User: The target is the antitoxin HicB from Pseudomonadota.

Target sequence: MRYPIEVFWSEEDEGYIAVAPDLPGASAWGKTEAGAIKELRTAVELWIKAAKKVGNPIPKPSDRSDVNYSGKFLMRVPRRLHAELAHAAKSQGISLNQYVLYLLTKGHGERAKRAA

Starting antibody Fv, numbered sequentially along each chain: VH: QVQLVQSGAEVKKPGASVKVSCKGSGYRFIYFLIHWVRQAPGQRLEWIGEINPYHGLTKYNQKFKGRVTLTVDISASTAYMELSSLRSEDTAVYYCARGFSSLSYGIRIWGQGTLVTVSS VL: DVVMTQSPLSLPVTPGEPASISCRSSQSLLDSKGNNLLNWYLQKPGQSPQLLIYGASDRASGVPDRFSGSGSGTDFTLKISRVEAEDVGVYYCMQILHYPLTFGQGTKVEIK

In silico complex, binder last:
Amino acid sequence: MRYPIEVFWSEEDEGYIAVAPDLPGASAWGKTEAGAIKELRTAVELWIKAAKKVGNPIPKPSDRSDVNYSGKFLMRVPRRLHAELAHAAKSQGISLNQYVLYLLTKGHGERAKRAA
Amino acid sequence: QVQLVQSGAEVKKPGASVKVSCKGSGYRFIYFLIHWVRQAPGQRLEWIGEINPYHGLTKYNQKFKGRVTLTVDISASTAYMELSSLRSEDTAVYYCARGFSSLSYGIRIWGQGTLVTVSS
Amino acid sequence: DVVMTQSPLSLPVTPGEPASISCRSSQSLLDSKGNNLLNWYLQKPGQSPQLLIYGASDRASGVPDRFSGSGSGTDFTLKISRVEAEDVGVYYCMQILHYPLTFGQGTKVEIK
């Protein structure tokens, strides 16, 4: 699979940082943009290996047609719901964020079928 | 500005626990590892472990496994290190540091350190 | 665990003199790509460690040319061509290839 890559200059690291937005926790540094991308391949391999070891889902690469959206937004939920989601995620061995992503994807897909 | 800001100094009695916080700012917190390192007075730096903020997956120095717990609050961009069953030899400055998933570059961004003193 | 051994542990120098610090690893620090995963840090009194050298020989940005690193595999050297007053502190080597990550004992550099 091929994941979209972001490469940017970091003043604090005085070099280029490469990240894969679909794989949070996959990051690398290089003196050049190409060097950072090369090191990112190792980071992606490590990320996927870690996810497989604990049984976490591996995100599919994003479609370039959604480049105008970061894929990040903030929500505030009732405290009881937050606790219930956190417990459910823990019981399934995945992060809260991954569990919420699953629920949003499932719910959105069901709504889209009804509207069709 | 990328920075890591740690909680203040702590004084604890033997047998207690301590929880040190490390708040990251100026960067996308979930893309980078957080390492924890300590330094007892006059001693070398000692790596405690690391955590991936997204997965919550950890690697621990075996010397601390069973007493140390690394966690993250993604919404607060904050990592935590909890060390239990404290002994006098746990007196040290505790640092957090930001790492890349690929370690070829090294660790450049460090917190300011948190002094934990364990005394009767 | 990979043991990192520095020498000397104490290094008093006269300003303007060169300094040399040795670091030996109990295991090879060459990765499969041929990179030496060995860093050097300076810790000034009351401060967090600051990265000087990564990859055994590459200077971190902002580090003066008087600092240089060399070595491969298990034997590494940090050299300061002319020590200045601001170079006082404790120097650590750190290996980042093998878990757990480990540091040398430190070399205290001070002006005599």

All structures and binding outcomes here are computed predictions, not measurements.

What happens in the first trial, with VH p.Tyr54Phe, VH p.Ser102Asp and VL p.Tyr54Asn?

Expert: The combination is computed to be unfavorable, so the starting design remains the parent sequence. In the parent, VH Tyr54 rests on target Pro24 and Trp47, VL Tyr54 on target Trp29, and VH Ser102 hydrogen-bonds to target Ser27 and Glu39. The variant cannot be placed reliably. Aspartate may repel Glu39, but no change is isolated.

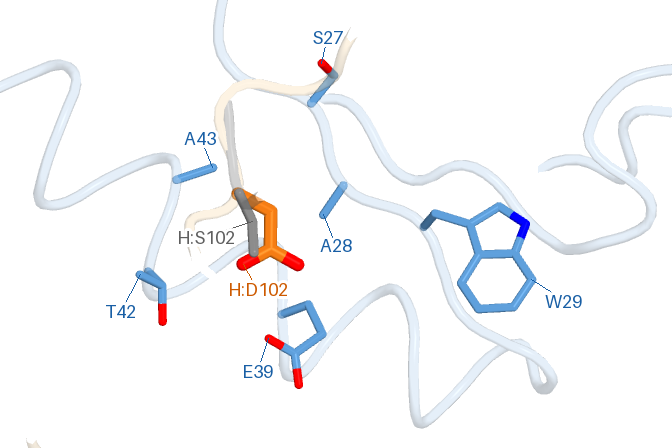
VH p.Ser102Asp, with the old side chain gray, the new one orange, and target residues including Ser27 and Glu39 blue. Only one of the repeated predictions is pictured each time, with dashes for its possible hydrogen bonds; the text counts only contacts that most of the models share.

User: What about VH p.Pro53Thr with VH p.Tyr105Leu?

Expert: This pair is computed to be favorable and enters the parent sequence. VH position 53 makes no stable contact either way. Leucine keeps tyrosine's contact with target Trp29 but loses its hydrogen bond to the target Asp13 backbone. VH Asn52 gains a bond to the target Gly25 backbone, and VH Ser104 switches from target Glu39 to the Trp29 backbone. The loops may settle better, despite losing some packing elsewhere.

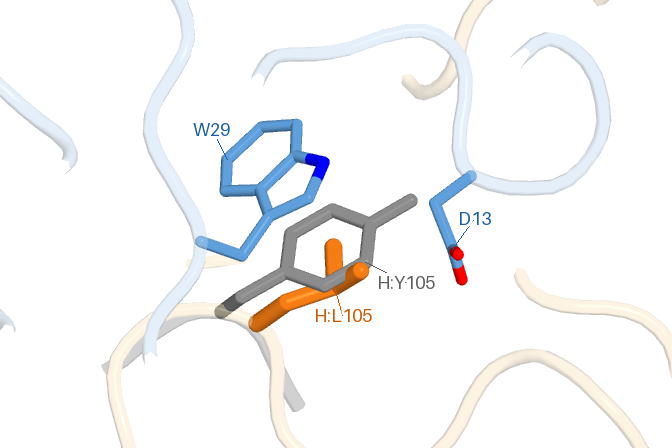
VH p.Tyr105Leu beside target Asp13 and Trp29.

User: And VH p.Tyr31Ala?

Expert: It is computed to be unfavorable and is dropped. Tyrosine covers target Val19, Pro21 and Pro24 and hydrogen-bonds to the Pro21 backbone. Alanine is probably too small for this nonpolar patch, though its binding geometry is uncertain.

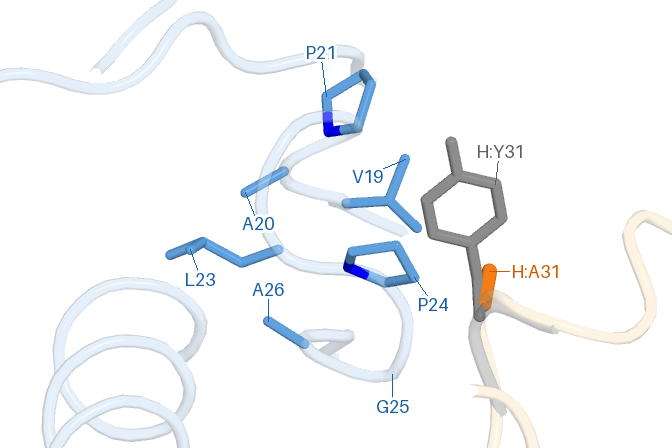
VH p.Tyr31Ala near target Val19, Pro21 and Pro24.

User: How do VH p.Tyr31Val and VH p.Arg98Trp fare?

Expert: Together they are computed to be strongly unfavorable, so the parent stands. They remove the ring over target Val19, Pro21 and Pro24 and the charge that pairs with target Asp13. No dependable complex emerges, and either loss could be responsible.

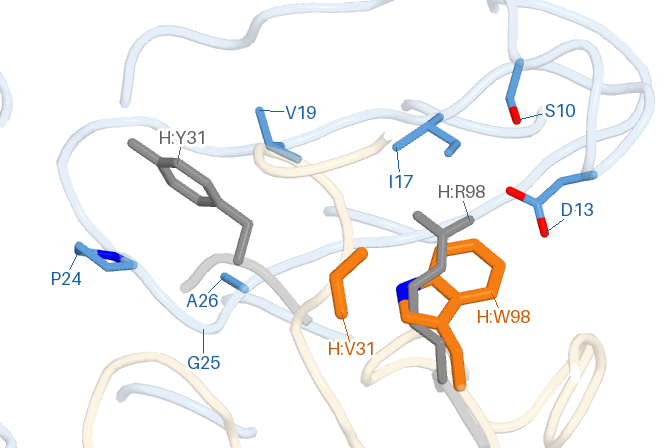
VH p.Tyr31Val and p.Arg98Trp laid onto the parent's pose, with target Asp13, Val19 and Pro24.

User: What comes of VH p.Ser102Ala, VH p.Ser104Gly and VL p.Asp58Ser?

Expert: The trial is computed to be about neutral, and nothing is kept. VH Ala102 preserves the backbone hydrogen bond with target Ser27, which needs no hydroxyl. VH Gly104 lets go of target Trp29 and Glu39, and VL Ser58 loses the salt bridge to target Lys31. Those contacts may be dispensable, or offset by new ones such as VH Ala102 against target Ala43.

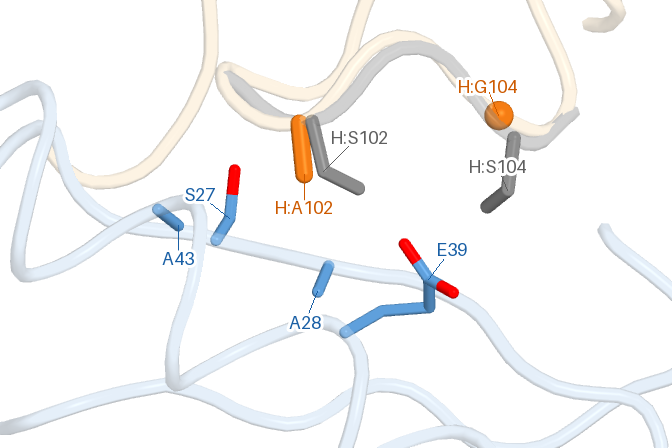
VH p.Ser102Ala and p.Ser104Gly near target Ser27, Glu39 and Ala43, with the parent laid onto the new pose.

User: What about VH p.Leu57Ile with VH p.Gly99Ser?

Expert: These are computed to be favorable, and both carry forward. Leucine touches target Val54, whereas isoleucine also reaches Ala50, so its branching may suit this nonpolar helix surface. VH Ser99 has no lasting contact, where glycine grazed target Ser27. VH Arg108 gains a hydrogen bond to the target Glu12 backbone and a salt bridge to Asp13, while VH Val2 and Phe32 lose contacts. Neither change can take sole credit.

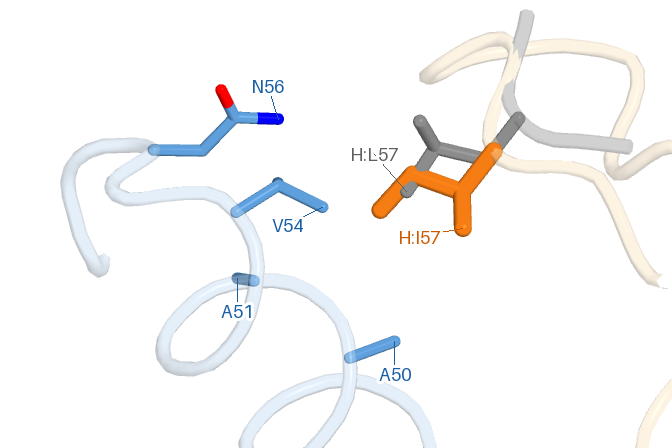
VH p.Leu57Ile beside target Ala50 and Val54.

User: And VH p.Phe100Gln with VH p.Ile109Lys?

Expert: The effect is computed to be roughly neutral, leaving the parent in place. Glutamine retains phenylalanine's contacts along target Ser27 to Trp29 and loses Ile17, but hydrogen-bonds to Asp13, which may compensate. Lysine lies against target Glu12, which isoleucine only brushed, while VH Arg108 loses its salt bridge.

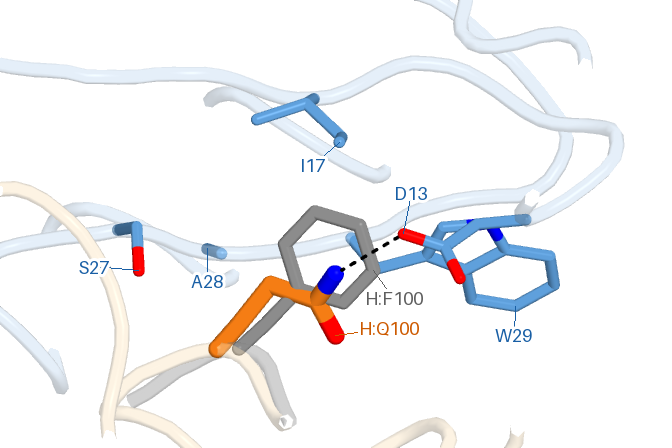
VH p.Phe100Gln among target Asp13, Ile17 and Trp29, with the parent laid onto the new pose.

User: What does VH p.Arg98His do?

Expert: This change is computed to be strongly unfavorable and is discarded. Histidine, shorter and mostly uncharged, loses the salt bridge to target Asp13. The antibody shifts, separating VH Arg28 from target Glu6 and VH Ile30 from target Pro24 and Gly25. VH Arg98 therefore seems to anchor the wider arrangement.

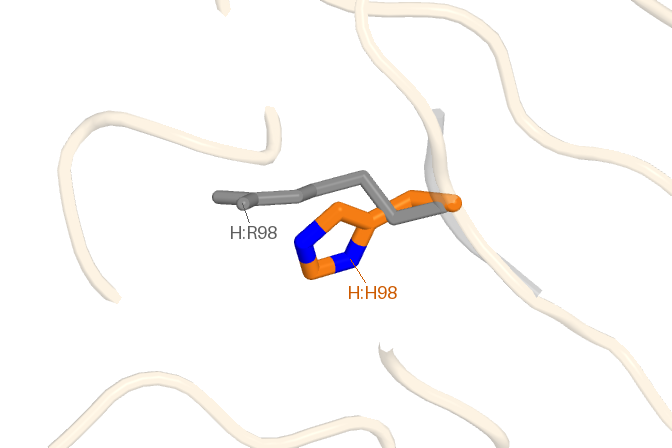
VH p.Arg98His, with the parent laid onto the new pose.

User: How about VH p.Tyr54His?

Expert: Histidine here is computed to be strongly unfavorable, so tyrosine stays. Both rings lie against target Pro24, and the contacts do not explain the difference. The site may prefer a larger, less polar ring.

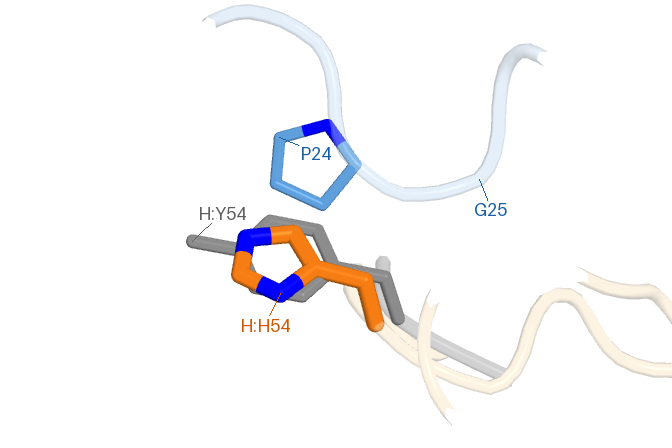
VH p.Tyr54His beside target Pro24 and Gly25.

User: And VH p.Phe100Ile?

Expert: It is computed to be highly unfavorable and is not retained. Phenylalanine spans target Asp13, Ile17 and Ser27 to Trp29, while the variant has no trustworthy placement. Since glutamine is tolerated alongside VH Lys109, the problem may be isoleucine's shorter reach or its branching near the backbone.

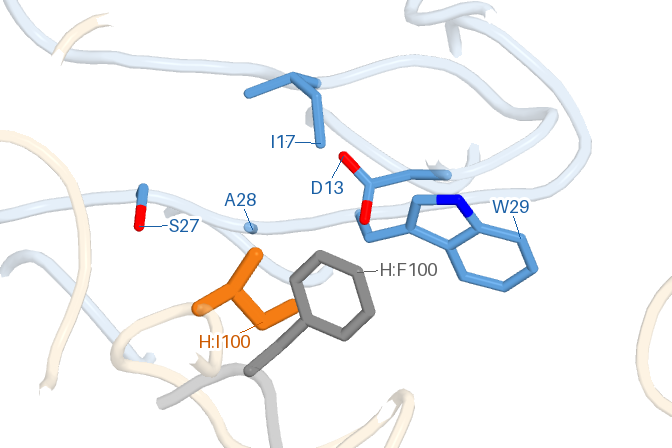
VH p.Phe100Ile among target Asp13, Ile17 and Trp29.

User: What follows from VH p.Tyr31His, VH p.Ser104Met and VH p.Arg108Tyr?

Expert: The set is computed to be unfavorable, and the parent stays. Histidine keeps target Val19 but loses Pro24. Methionine trades serine's bond to the target Trp29 backbone for contact with Glu39. VH Tyr108 merely skims target Asp13, giving up arginine's salt bridge there and its bond to Glu12. Any of these losses could contribute.

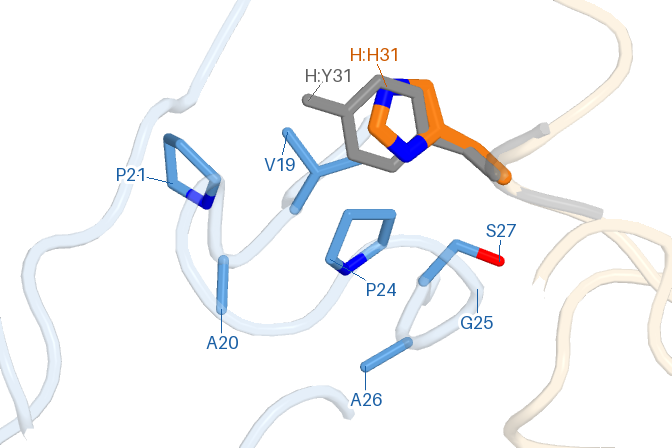
VH p.Tyr31His near target Val19, Pro24 and Ser27.

User: What about VH p.Tyr54Phe with VH p.Ser104Tyr?

Expert: They are computed to be essentially neutral and are not adopted. VH Phe54 keeps target Pro24 and adds target Trp47 and Tyr102, suggesting that the hydroxyl is unnecessary. VH Tyr104 loses the hydrogen bond to the target Trp29 backbone but leans on Trp29 and Glu39, so there appears to be room for bulk.

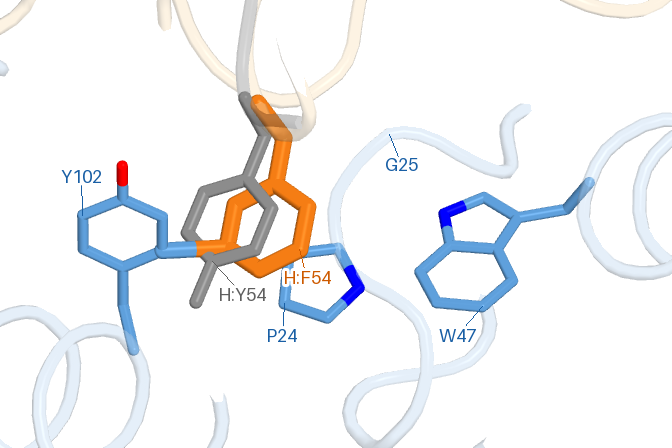
VH p.Tyr54Phe near target Pro24, Trp47 and Tyr102, with the parent laid onto the new pose.

User: How does VH p.His55Gln fare?

Expert: Glutamine is computed to be favorable and joins the parent sequence. It sits against target Trp47, as histidine does, and adds a hydrogen bond to that residue's backbone. Its flexible amide probably reaches a partner that the rigid ring cannot.

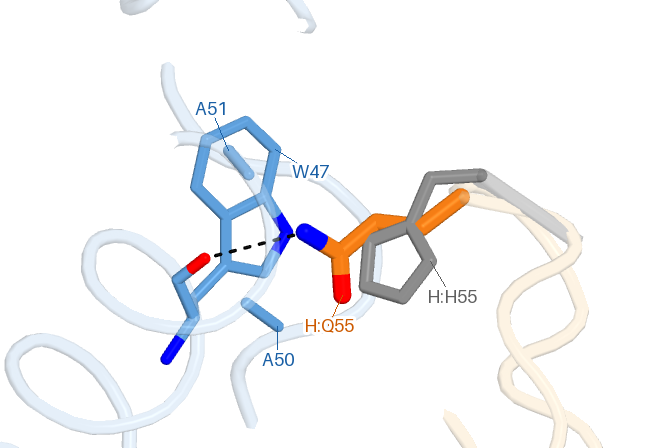
VH p.His55Gln beside target Trp47, Ala50 and Ala51, with the parent laid onto the new pose.

User: And VH p.Tyr31Met, VH p.Asn52Glu and VL p.Asp58Trp?

Expert: This trial is computed to be strongly unfavorable, so none is kept. Methionine holds target Val19 but misses Pro21 and Pro24. Glutamate loses asparagine's bond to the target Gly25 backbone, and tryptophan touches target Lys31 without aspartate's salt bridge. VH Arg28 also parts from target Glu6. The individual costs cannot be separated.

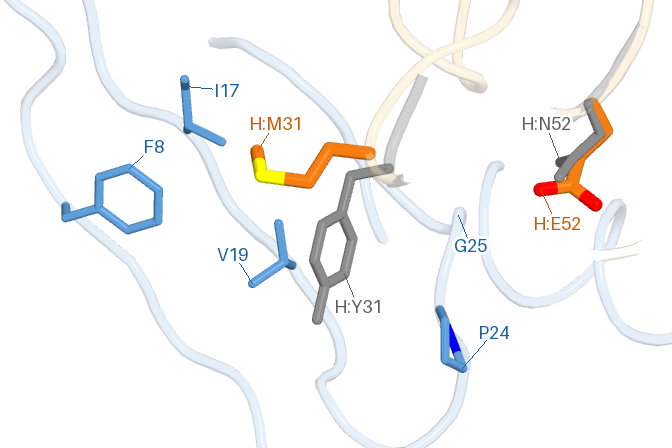
VH p.Tyr31Met and p.Asn52Glu near target Val19, Pro24 and Gly25, with the parent laid onto the new pose.

User: What happens with VH p.Gln55Asn and VH p.Ile57Leu?

Expert: The pair is computed to be very unfavorable, and the parent is unchanged. VH Gln55 bonds to the target Trp47 backbone and VH Ile57 covers target Ala50 and Val54, but the variant's contacts are unresolved. Asparagine may be too short, and leucine may fit the helix less well.

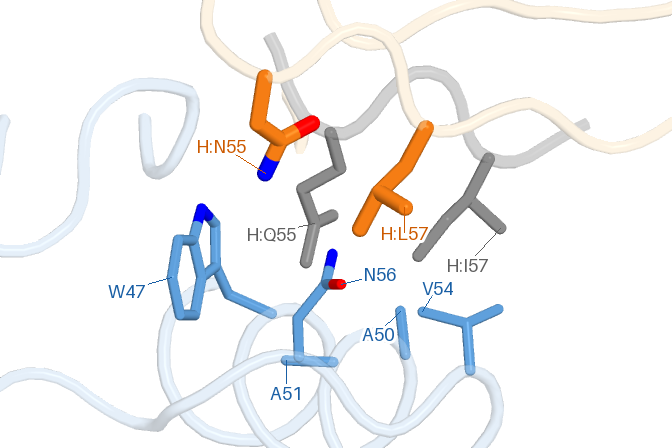
VH p.Gln55Asn and p.Ile57Leu beside target Trp47, Ala50 and Val54.

User: What about VL p.Asp31Asn, VL p.Asn35Lys and VL p.Leu101Phe?

Expert: Together these are computed to be favorable, and all are kept. VL positions 31 and 101 make no persistent target contact before or after, and VL position 35 only grazes target Glu39, so direct contacts explain little. VH Ser102 and Ser104 gain hydrogen bonds to the target backbone at Ser27 and Trp29, respectively. A more positive loop near Glu39, or indirect support for VH, might help.

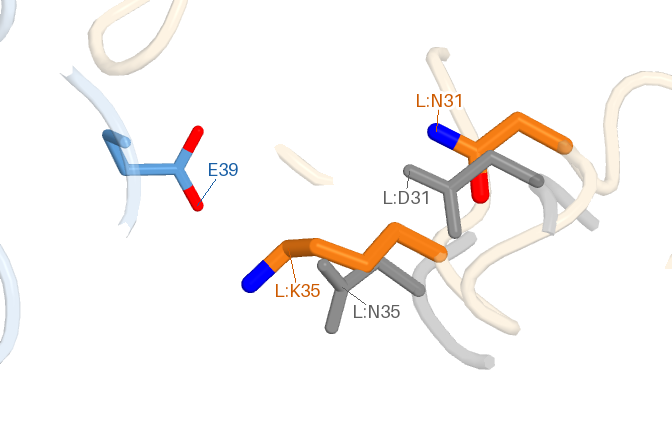
VL p.Asn35Lys and p.Asp31Asn with target Glu39.

User: Which design is best overall, and what does this target want?

Expert: That last variant is computed to be far more favorable than the start. It carries VH p.Pro53Thr, p.His55Gln, p.Leu57Ile, p.Gly99Ser and p.Tyr105Leu, plus VL p.Asp31Asn, p.Asn35Lys and p.Leu101Phe.

Final sequence: VH: QVQLVQSGAEVKKPGASVKVSCKGSGYRFIYFLIHWVRQAPGQRLEWIGEINTYQGITKYNQKFKGRVTLTVDISASTAYMELSSLRSEDTAVYYCARSFSSLSLGIRIWGQGTLVTVSS VL: DVVMTQSPLSLPVTPGEPASISCRSSQSLLNSKGKNLLNWYLQKPGQSPQLLIYGASDRASGVPDRFSGSGSGTDFTLKISRVEAEDVGVYYCMQILHYPFTFGQGTKVEIK

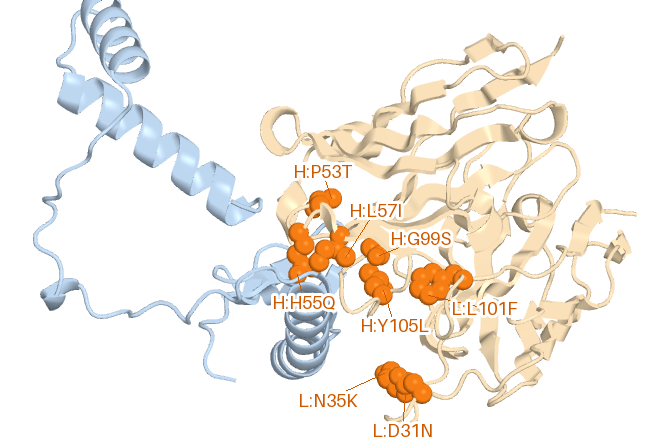
The final complex, with the target pale blue, the binder pale orange and side chains that differ from the start as orange spheres.

The predictions favor backbone pairing of VH Ser101 and Ser102 with target Ser27, flanked by charged and nonpolar contacts. They favor arginine at VH 98, and possibly 108, facing target Asp13; tyrosine at VH 31 over target Val19, Pro21 and Pro24; and tyrosine or phenylalanine at VH 54. VH 100 suits phenylalanine, with glutamine apparently tolerated. Along the target helix, they favor glutamine at VH 55 and, less certainly, isoleucine at VH 57, while VH 104 seems permissive.

The clearest things to avoid are histidine at VH 98 or 54, isoleucine at VH 100 and alanine at VH 31. Other smaller residues at VH 31 and acidic ones at VH 52 or 102 also look unfavorable, though that evidence comes only from combined changes.